# Designing a minibinder against an Rpn family nuclease

The surface covered by this binder had two parts: an exposed beta strand, and beside it a largely helical patch of aromatic and leucine side chains with charged residues around its rim. It belonged to an Rpn family recombination-promoting nuclease/putative transposase from Leptolyngbyaceae.

Target sequence: MPFLWVITPTFSTALQQDFKAAELPQWGQGIYFLCKADHTAIIAVHQLPRTIYTLWLRLLGKGRVQSNAIQELLALPNDHPYRQETIQHLAVLQINLQARQNRTSDLQEVIMNLSPAYEKWRAETLAEGEARGEARGEARARLFLARNMLQEGIDLATIAKVTGISTAEIEKL

Starting binder, 67 residues: DEERFAKLIRLIKDVLPIAIKLFNEGDDDVVLIIRQERTDDGKLINTIRYVSKKGVIEKIVVVTDDD

Modelled complex:
Amino acid sequence: MPFLWVITPTFSTALQQDFKAAELPQWGQGIYFLCKADHTAIIAVHQLPRTIYTLWLRLLGKGRVQSNAIQELLALPNDHPYRQETIQHLAVLQINLQARQNRTSDLQEVIMNLSPAYEKWRAETLAEGEARGEARGEARARLFLARNMLQEGIDLATIAKVTGISTAEIEKL
Amino acid sequence: DEERFAKLIRLIKDVLPIAIKLFNEGDDDVVLIIRQERTDDGKLINTIRYVSKKGVIEKIVVVTDDD
């Protein structure tokens, strides 16, 4: 039997009554189940408690919910299995959204919320380049960063702006 | 059921950048709908749909082996 997860920022009391949706004690706050025959759960992201289990859902939220989730992500231990990958994805998203010309106020808010993830990723990537024996100077660490950005499909002009490396030099990588 | 939630969270991690972008492109009523179903050969099909006021639905299918 299929199962449906409906993920939404908010879930009003009126809609809860219309769907006869109910929270269950073992699932905690913000997760609502319909009748058994419906095989459906609704997740109200903005109602979720702040736990490690809900962190990844709360990254989908808006405003303070999202900014709080990003701060919690950055506070995870460096060896947490998904921390580095997630920070990298958020940094790449921030870079791509910054490159768009006609941005809404909602997208500008996301760009602002993602900025700490971008700065952390940039700093850690540069530090990793140095630690890997690329301490032949800052230029080598910037090349390591540029290689990572190329692998993520970021355009050359953006890479040049972030790394300080010319597009001609990046094209040789 | 806890296994089903864990697989949902793993899926969210995999699609996080596009999910954040879609929720925040100015639509107030964006909903992410994830259908999980098991095939006869034991694979898990995850169908992800994004529903917005614009009427644009983006569909992503992710197939995983059942652990």

The binder laid its first helix across target Trp5, Trp56, Leu57, Leu59 and Leu60. Its first strand paired with the target's strand through backbone hydrogen bonds to target Phe3, Trp5 and Ile7. Every structure and every verdict on binding here came from prediction, not measurement. In each trial, a script made one or more swaps in the working design, the best one found so far.

Trial 1. K21L replaced a binder lysine that lay against target Leu93, near the like charge of target Arg100. The swap was predicted to be tolerated, without a gain, and was not kept. The leucine only grazed target Leu97, Arg100 and Leu107, so it may have relieved some repulsion while offering little packing.

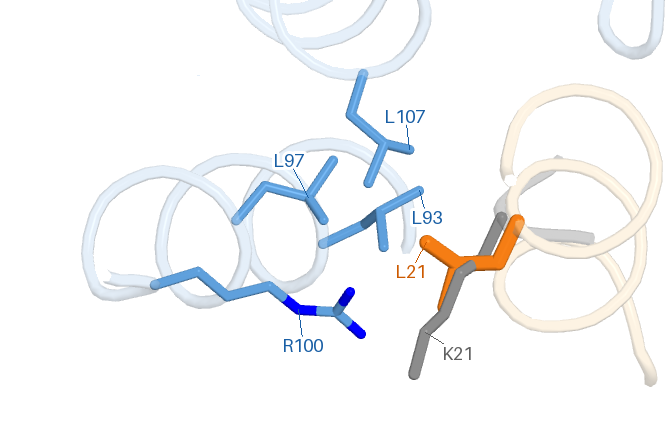
K21L beside target Leu93, Leu97, Arg100 and Leu107, with the old side chain gray, the new one orange and target residues blue. In every panel, a dashed line is a polar contact in that particular model; the text counts only contacts that most of the models share.

Trial 2. L8F enlarged a binder helix residue that rested on target Trp5. This version scored below the working design. The phenylalanine reached target Ile43 and Leu57 as well as Trp5, but binder Arg4, Phe5 and Leu16 each lost a contact. The ring probably made room for itself at its neighbors' expense.

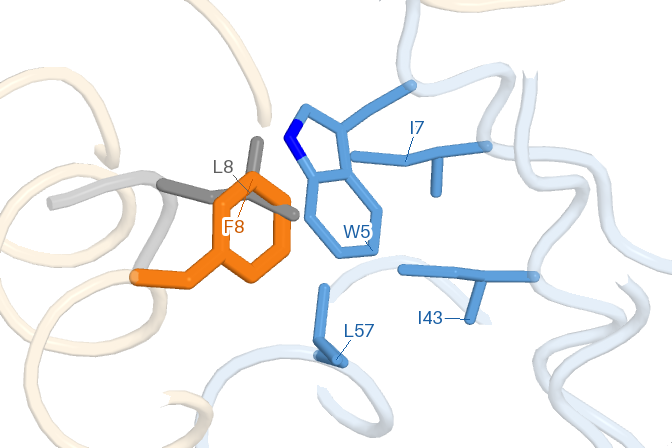
L8F with target Trp5, Ile7, Ile43 and Leu57.

Trial 3. K13V changed a mid-helix binder lysine that touched target Trp56 and Tyr82. The result was a predicted gain, and it became the working design. Valine kept both aromatic contacts, added target Glu85 and made a backbone hydrogen bond to target His89, while binder Arg10 formed a salt bridge with that same glutamate. A compact, uncharged side chain seemed to let the helix settle more closely.

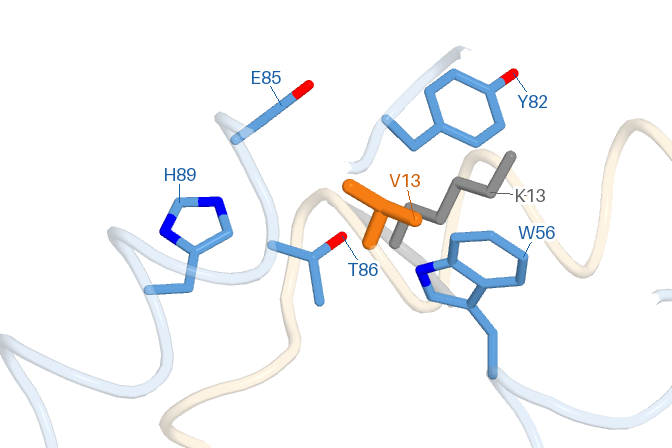
K13V among target Trp56, Tyr82, Glu85 and His89.

Trial 4. K21L/N24Y/L32I altered the binder lysine near target Arg100, an asparagine against target Lys62 and Val110, and a strand leucine paired with target Ile7. The trio scored level with the working design, which stayed in place. Tyrosine hydrogen-bonded to the backbone of target Gly61 and Lys62, the new leucine made only glancing contacts, and the strand pairing survived. Opposing effects could have cancelled.

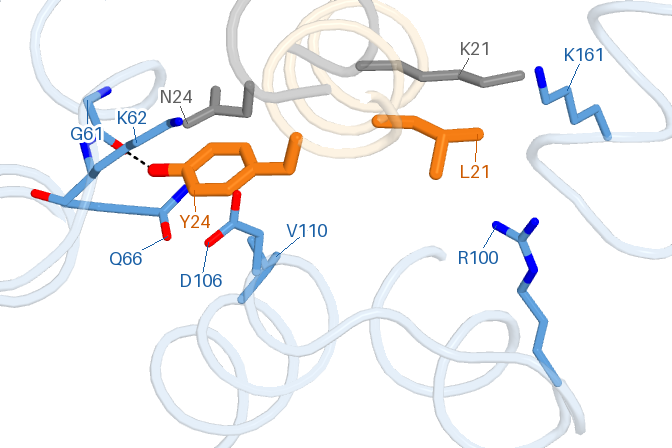
N24Y and K21L with target Gly61, Lys62, Arg100, Asp106 and Val110.

Trial 5. R4L exchanged the binder arginine that lay across target Phe3 and Trp5, early in the helix. By the model, binding was about as likely as before, and the swap was left behind. Leucine held on to target Phe3 alone, suggesting that neither the positive charge nor this position's tryptophan contact was essential.

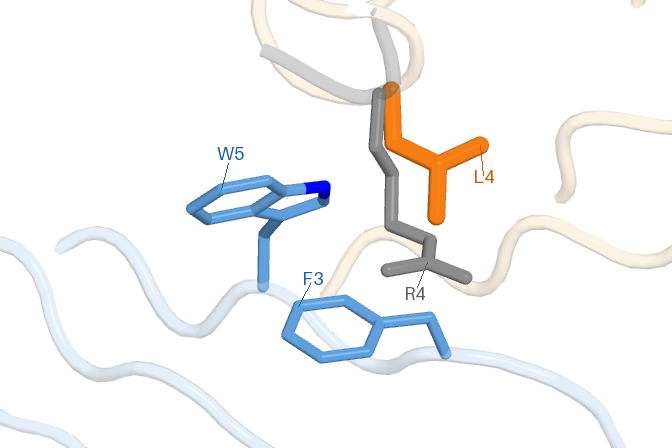
R4L next to target Phe3 and Trp5.

Trial 6. R4Q/L8I/I12V ran along one face of the binder helix, where the arginine touched target Phe3 and Trp5, the leucine Trp5, and the isoleucine Trp56 and Leu57. Together they were computed to be unfavorable. Binder Gln4 found no steady partner, Ile8 stayed on target Trp5, and Val12 met target Leu60 instead. Thinner packing on the aromatic patch was a plausible cause, though no single swap could be blamed.

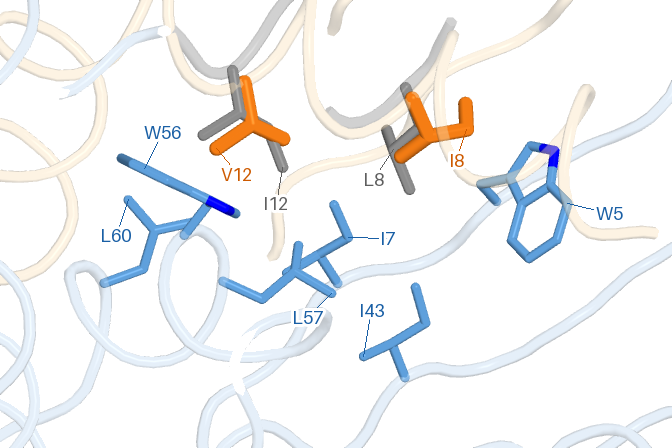
I12V and L8I with target Trp5, Trp56, Leu57 and Leu60.

Trial 7. E2K/I12F/N24A changed a binder glutamate that brushed target Trp27, the isoleucine on target Trp56 and Leu57, and the asparagine on target Lys62 and Val110. A large predicted loss followed. The lysine made no lasting contact, the phenylalanine met target Ile7, Leu57 and Leu60, and the alanine kept only target Val110. Binder Arg4 and Ile9 also lost contacts, perhaps because the bulky ring displaced the helix, but its effect was not isolated.

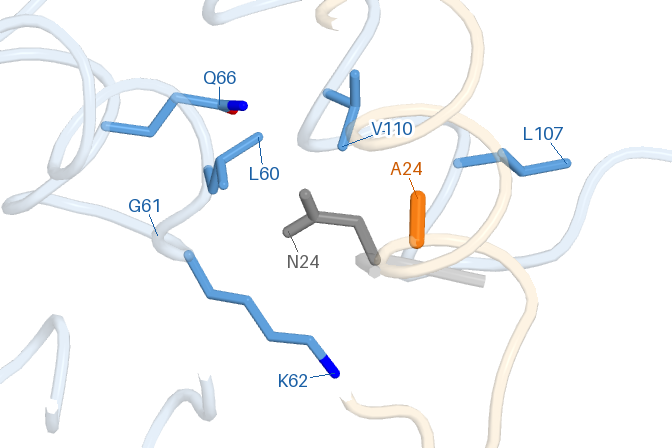
N24A near target Leu60, Lys62, Gln66 and Val110.

Trial 8. F5R/V13I/R35E replaced the binder phenylalanine on target Trp5, Trp27 and Leu57, the valine on target Trp56, Tyr82 and Glu85, and a strand arginine on target Pro2 and Leu4. The set was predicted to be tolerated, leaving the working design unchanged. Isoleucine reproduced valine's contacts, and glutamate retained target Leu4. The new arginine lay against target Trp27 and Tyr53 and hydrogen-bonded to the backbone of target Gln26, which may have compensated for the missing ring.

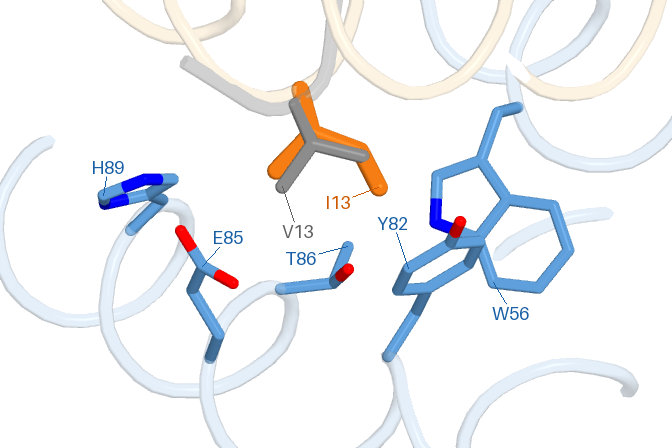
V13I among target Trp56, Tyr82, Glu85 and His89.

Trial 9. N24Y, now alone, enlarged the binder asparagine at the helix end beside target Lys62 and Val110. The design was less likely to bind, by the model. Yet tyrosine hydrogen-bonded to target Gln66 and the backbone of Gly61 and Gly63, and packed more widely, so the contacts did not explain the loss. The result hinted that K21L/L32I had offset a penalty in trial 4.

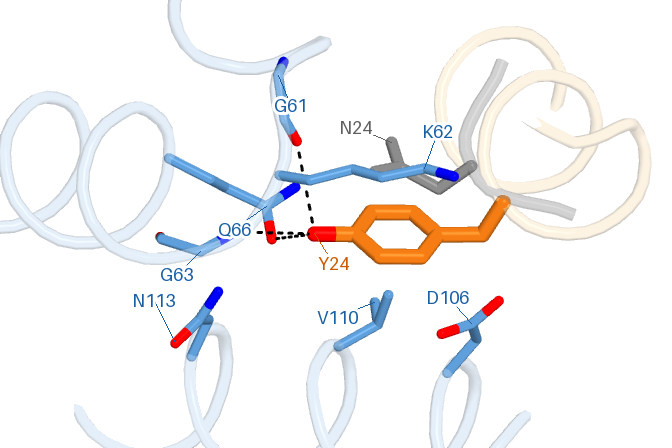
N24Y with target Gly61, Lys62, Gly63, Gln66, Asp106 and Val110.

Trial 10. F5Y added a hydroxyl to the binder ring that sat among target Trp5, Trp27 and Leu57. It scored far below the working design. Tyrosine hydrogen-bonded to the backbone of target Trp27 and traded Trp5 and Leu57 for Ile31 and Tyr53. Arginine had given up the same two partners in trial 8 without a net cost, so that alone was no explanation. Here, however, binder Arg4 also left target Phe3 and Trp5, suggesting a wider shift of the helix.

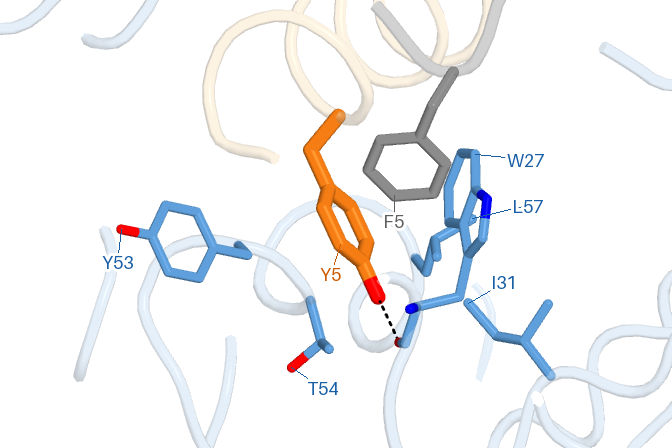
F5Y with target Trp27, Ile31, Tyr53 and Leu57, the old binder laid onto the new pose.

Trial 11. R10K/V13P/A19L changed the binder arginine bridged to target Glu85, the valine on target Trp56, Tyr82 and Glu85, and an alanine just within reach of target Leu60. The combination was predicted to be severely damaging. Leucine settled against target Leu60, but neither lysine nor proline engaged target Glu85. Proline lacks the amide hydrogen that a helix relies on, so distortion may have compounded the lost salt bridge.

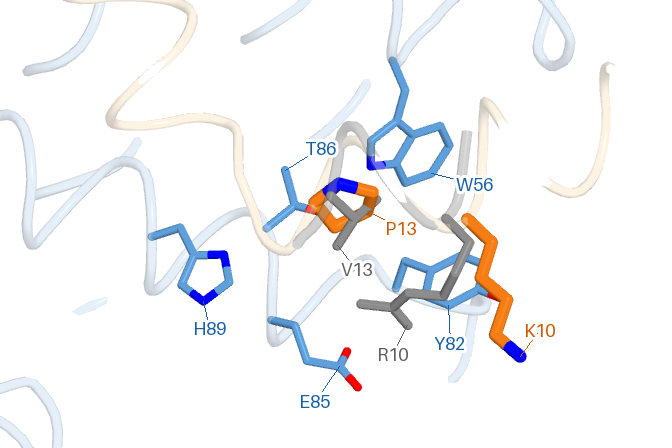
V13P and R10K with target Trp56, Tyr82, Glu85 and His89.

Trial 12. G26N gave a side chain to a binder loop glycine that skimmed target Asp106. It was computed to be neutral and was not carried forward. The asparagine had no consistent partner on the target, which probably explained the indifference.

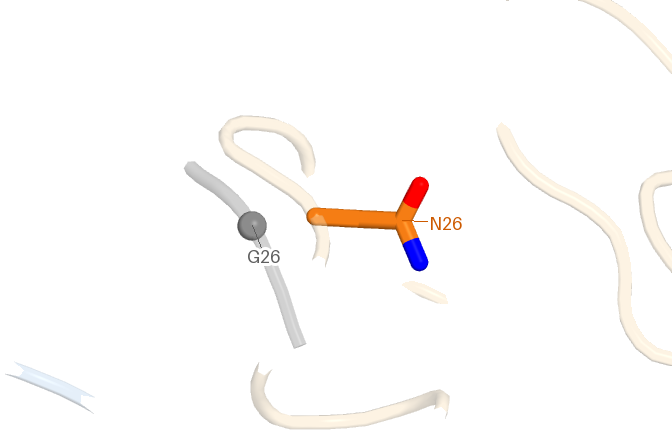
G26N, with no target residue close enough to be drawn.

Trial 13. R10I/N24D/I34L replaced the binder arginine on target Tyr82 and Glu85, the asparagine on target Lys62 and Val110, and a strand isoleucine paired with target Trp5. By the model, binding became far less likely. The strand pairing held and aspartate formed a salt bridge with target Arg100, but the bridge to target Glu85 vanished, and binder Arg4 and Phe5 both left target Trp5. The new charge pair apparently could not make up for those losses.

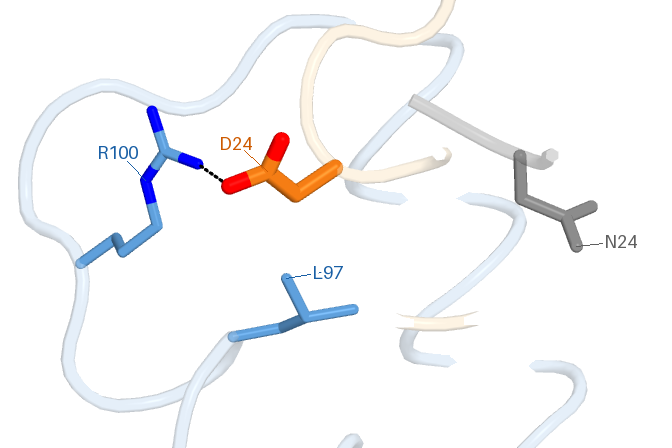
N24D with target Leu97 and Arg100, the old binder laid onto the new pose.

Trial 14. L8M/D14V/A19E altered the binder leucine on target Trp5, an aspartate near the like charge of target Glu85, and the alanine at the edge of target Leu60. These swaps were computed to be strongly unfavorable. Methionine added target Leu57, valine grazed target Glu85 and His89, and glutamate pressed against target Leu60. Placing a charge on that oily surface was a likely cost, though it was never tested alone.

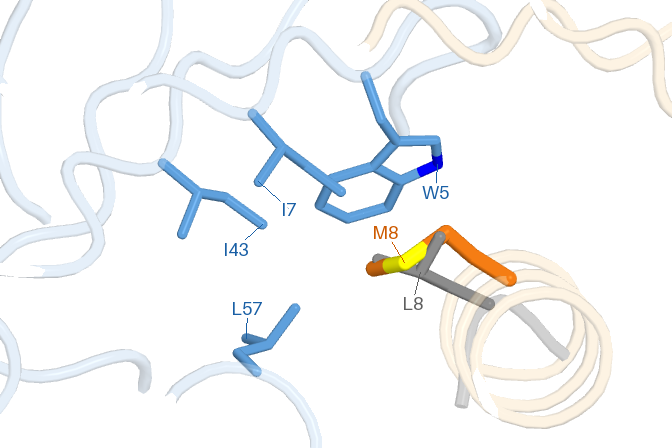
L8M with target Trp5, Ile7, Ile43 and Leu57.

Trial 15. D1S/R4E/T64P changed the binder's first residue, which brushed target Trp27, the arginine on target Phe3 and Trp5, and a third-strand threonine with no steady target contact. The predicted loss was large. Serine still brushed target Trp27, glutamate scarcely reached the two aromatics, and proline stayed clear of the target. Lost packing could have contributed, as could a proline disrupting the binder's own sheet.

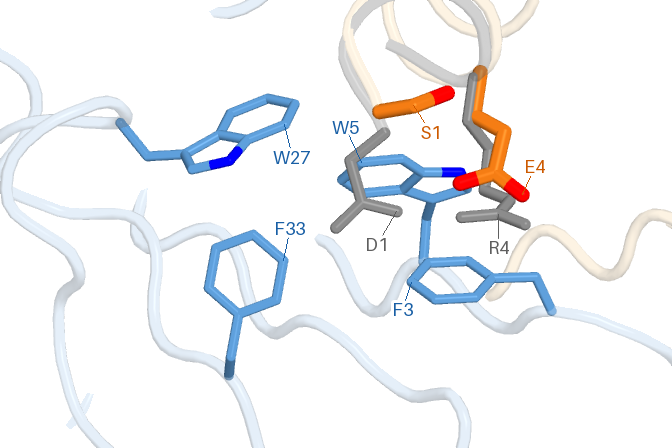
R4E and D1S with target Phe3, Trp5, Trp27 and Phe33.

Trial 16. D1S/K21L/L32I combined swaps at the binder aspartate near target Trp27, the lysine near target Arg100 and the leucine paired with target Ile7. It scored above the working design and took its place. The like-charge pairing with target Arg100 was gone, while serine and isoleucine kept their predecessors' contacts. Elsewhere, binder Asp14 reached target Glu152, despite their shared charge, and binder Pro17 met target Val162. Since K21L alone had been neutral in the starting design, the gain may have needed several small changes together.

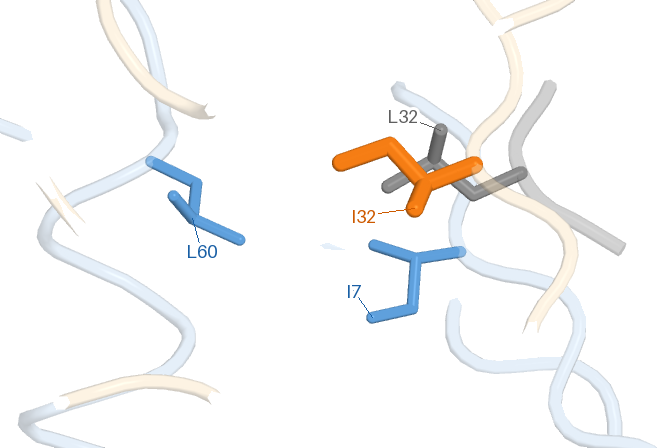
L32I beside target Ile7 and Leu60.

Trial 17. R10L/V30F/I34W replaced the binder arginine on target Tyr82 and Glu85, a loop valine lightly touching target Ile7 and Pro9, and the isoleucine paired with target Trp5. The design scored far below the working one. The model could not place it reliably, so there were no new contacts to interpret. Removing the salt bridge while crowding the strand region with large rings was one possible cause.

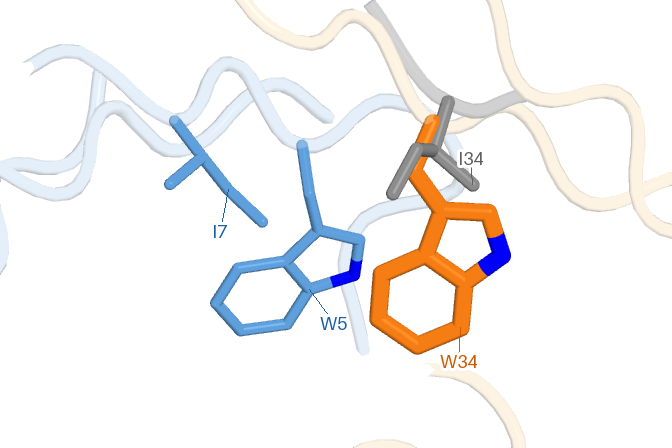
I34W with target Trp5 and Ile7.

The best design overall came from trial 16 and carried D1S/K13V/K21L/L32I. It scored far above the start, and its interface was predicted with confidence.

Final binder: SEERFAKLIRLIVDVLPIAILLFNEGDDDVVIIIRQERTDDGKLINTIRYVSKKGVIEKIVVVTDDD

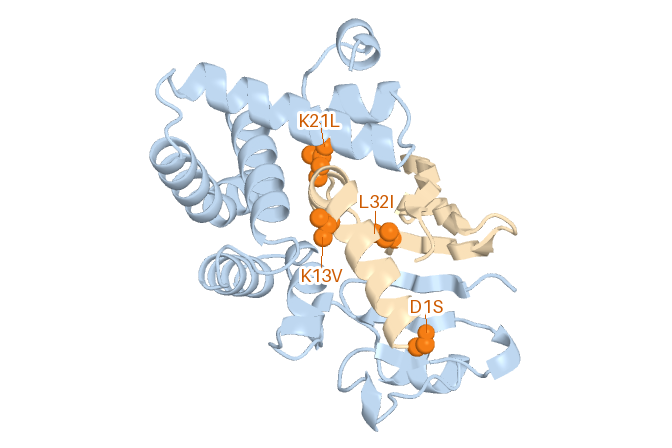
The final complex, with the target pale blue, the binder pale orange and side chains that differ from the start as orange spheres.

The predictions favored a binder that held this target with both a strand and a helix. Binder positions 32, 34 and 36 supplied the backbone pairing, with isoleucine at the first two. On the helix, binder Phe5 and the medium-sized aliphatic side chains at 8, 9, 12, 16 and 20 covered the target's tryptophans and leucines. Binder position 13 did better with valine than lysine, the only gain traced to a single swap, and isoleucine there was tolerated in combination. At the rim, binder Arg10 and Glu25 paired with target Glu85 and Arg100. Every design lacking Arg10 suffered a large predicted loss, although each carried other swaps too.

The predictions disfavored phenylalanine at binder position 8 and tyrosine at 5 or 24, even though each made new contacts. Less certainly, because the swaps came in groups, they argued against proline within the helix or sheet, a charge facing target Leu60, and large rings at binder positions 12, 30 and 34. Overall, they favored hydrophobic side chains that fitted the patch without dislodging their neighbors, with complementary charges at its edge.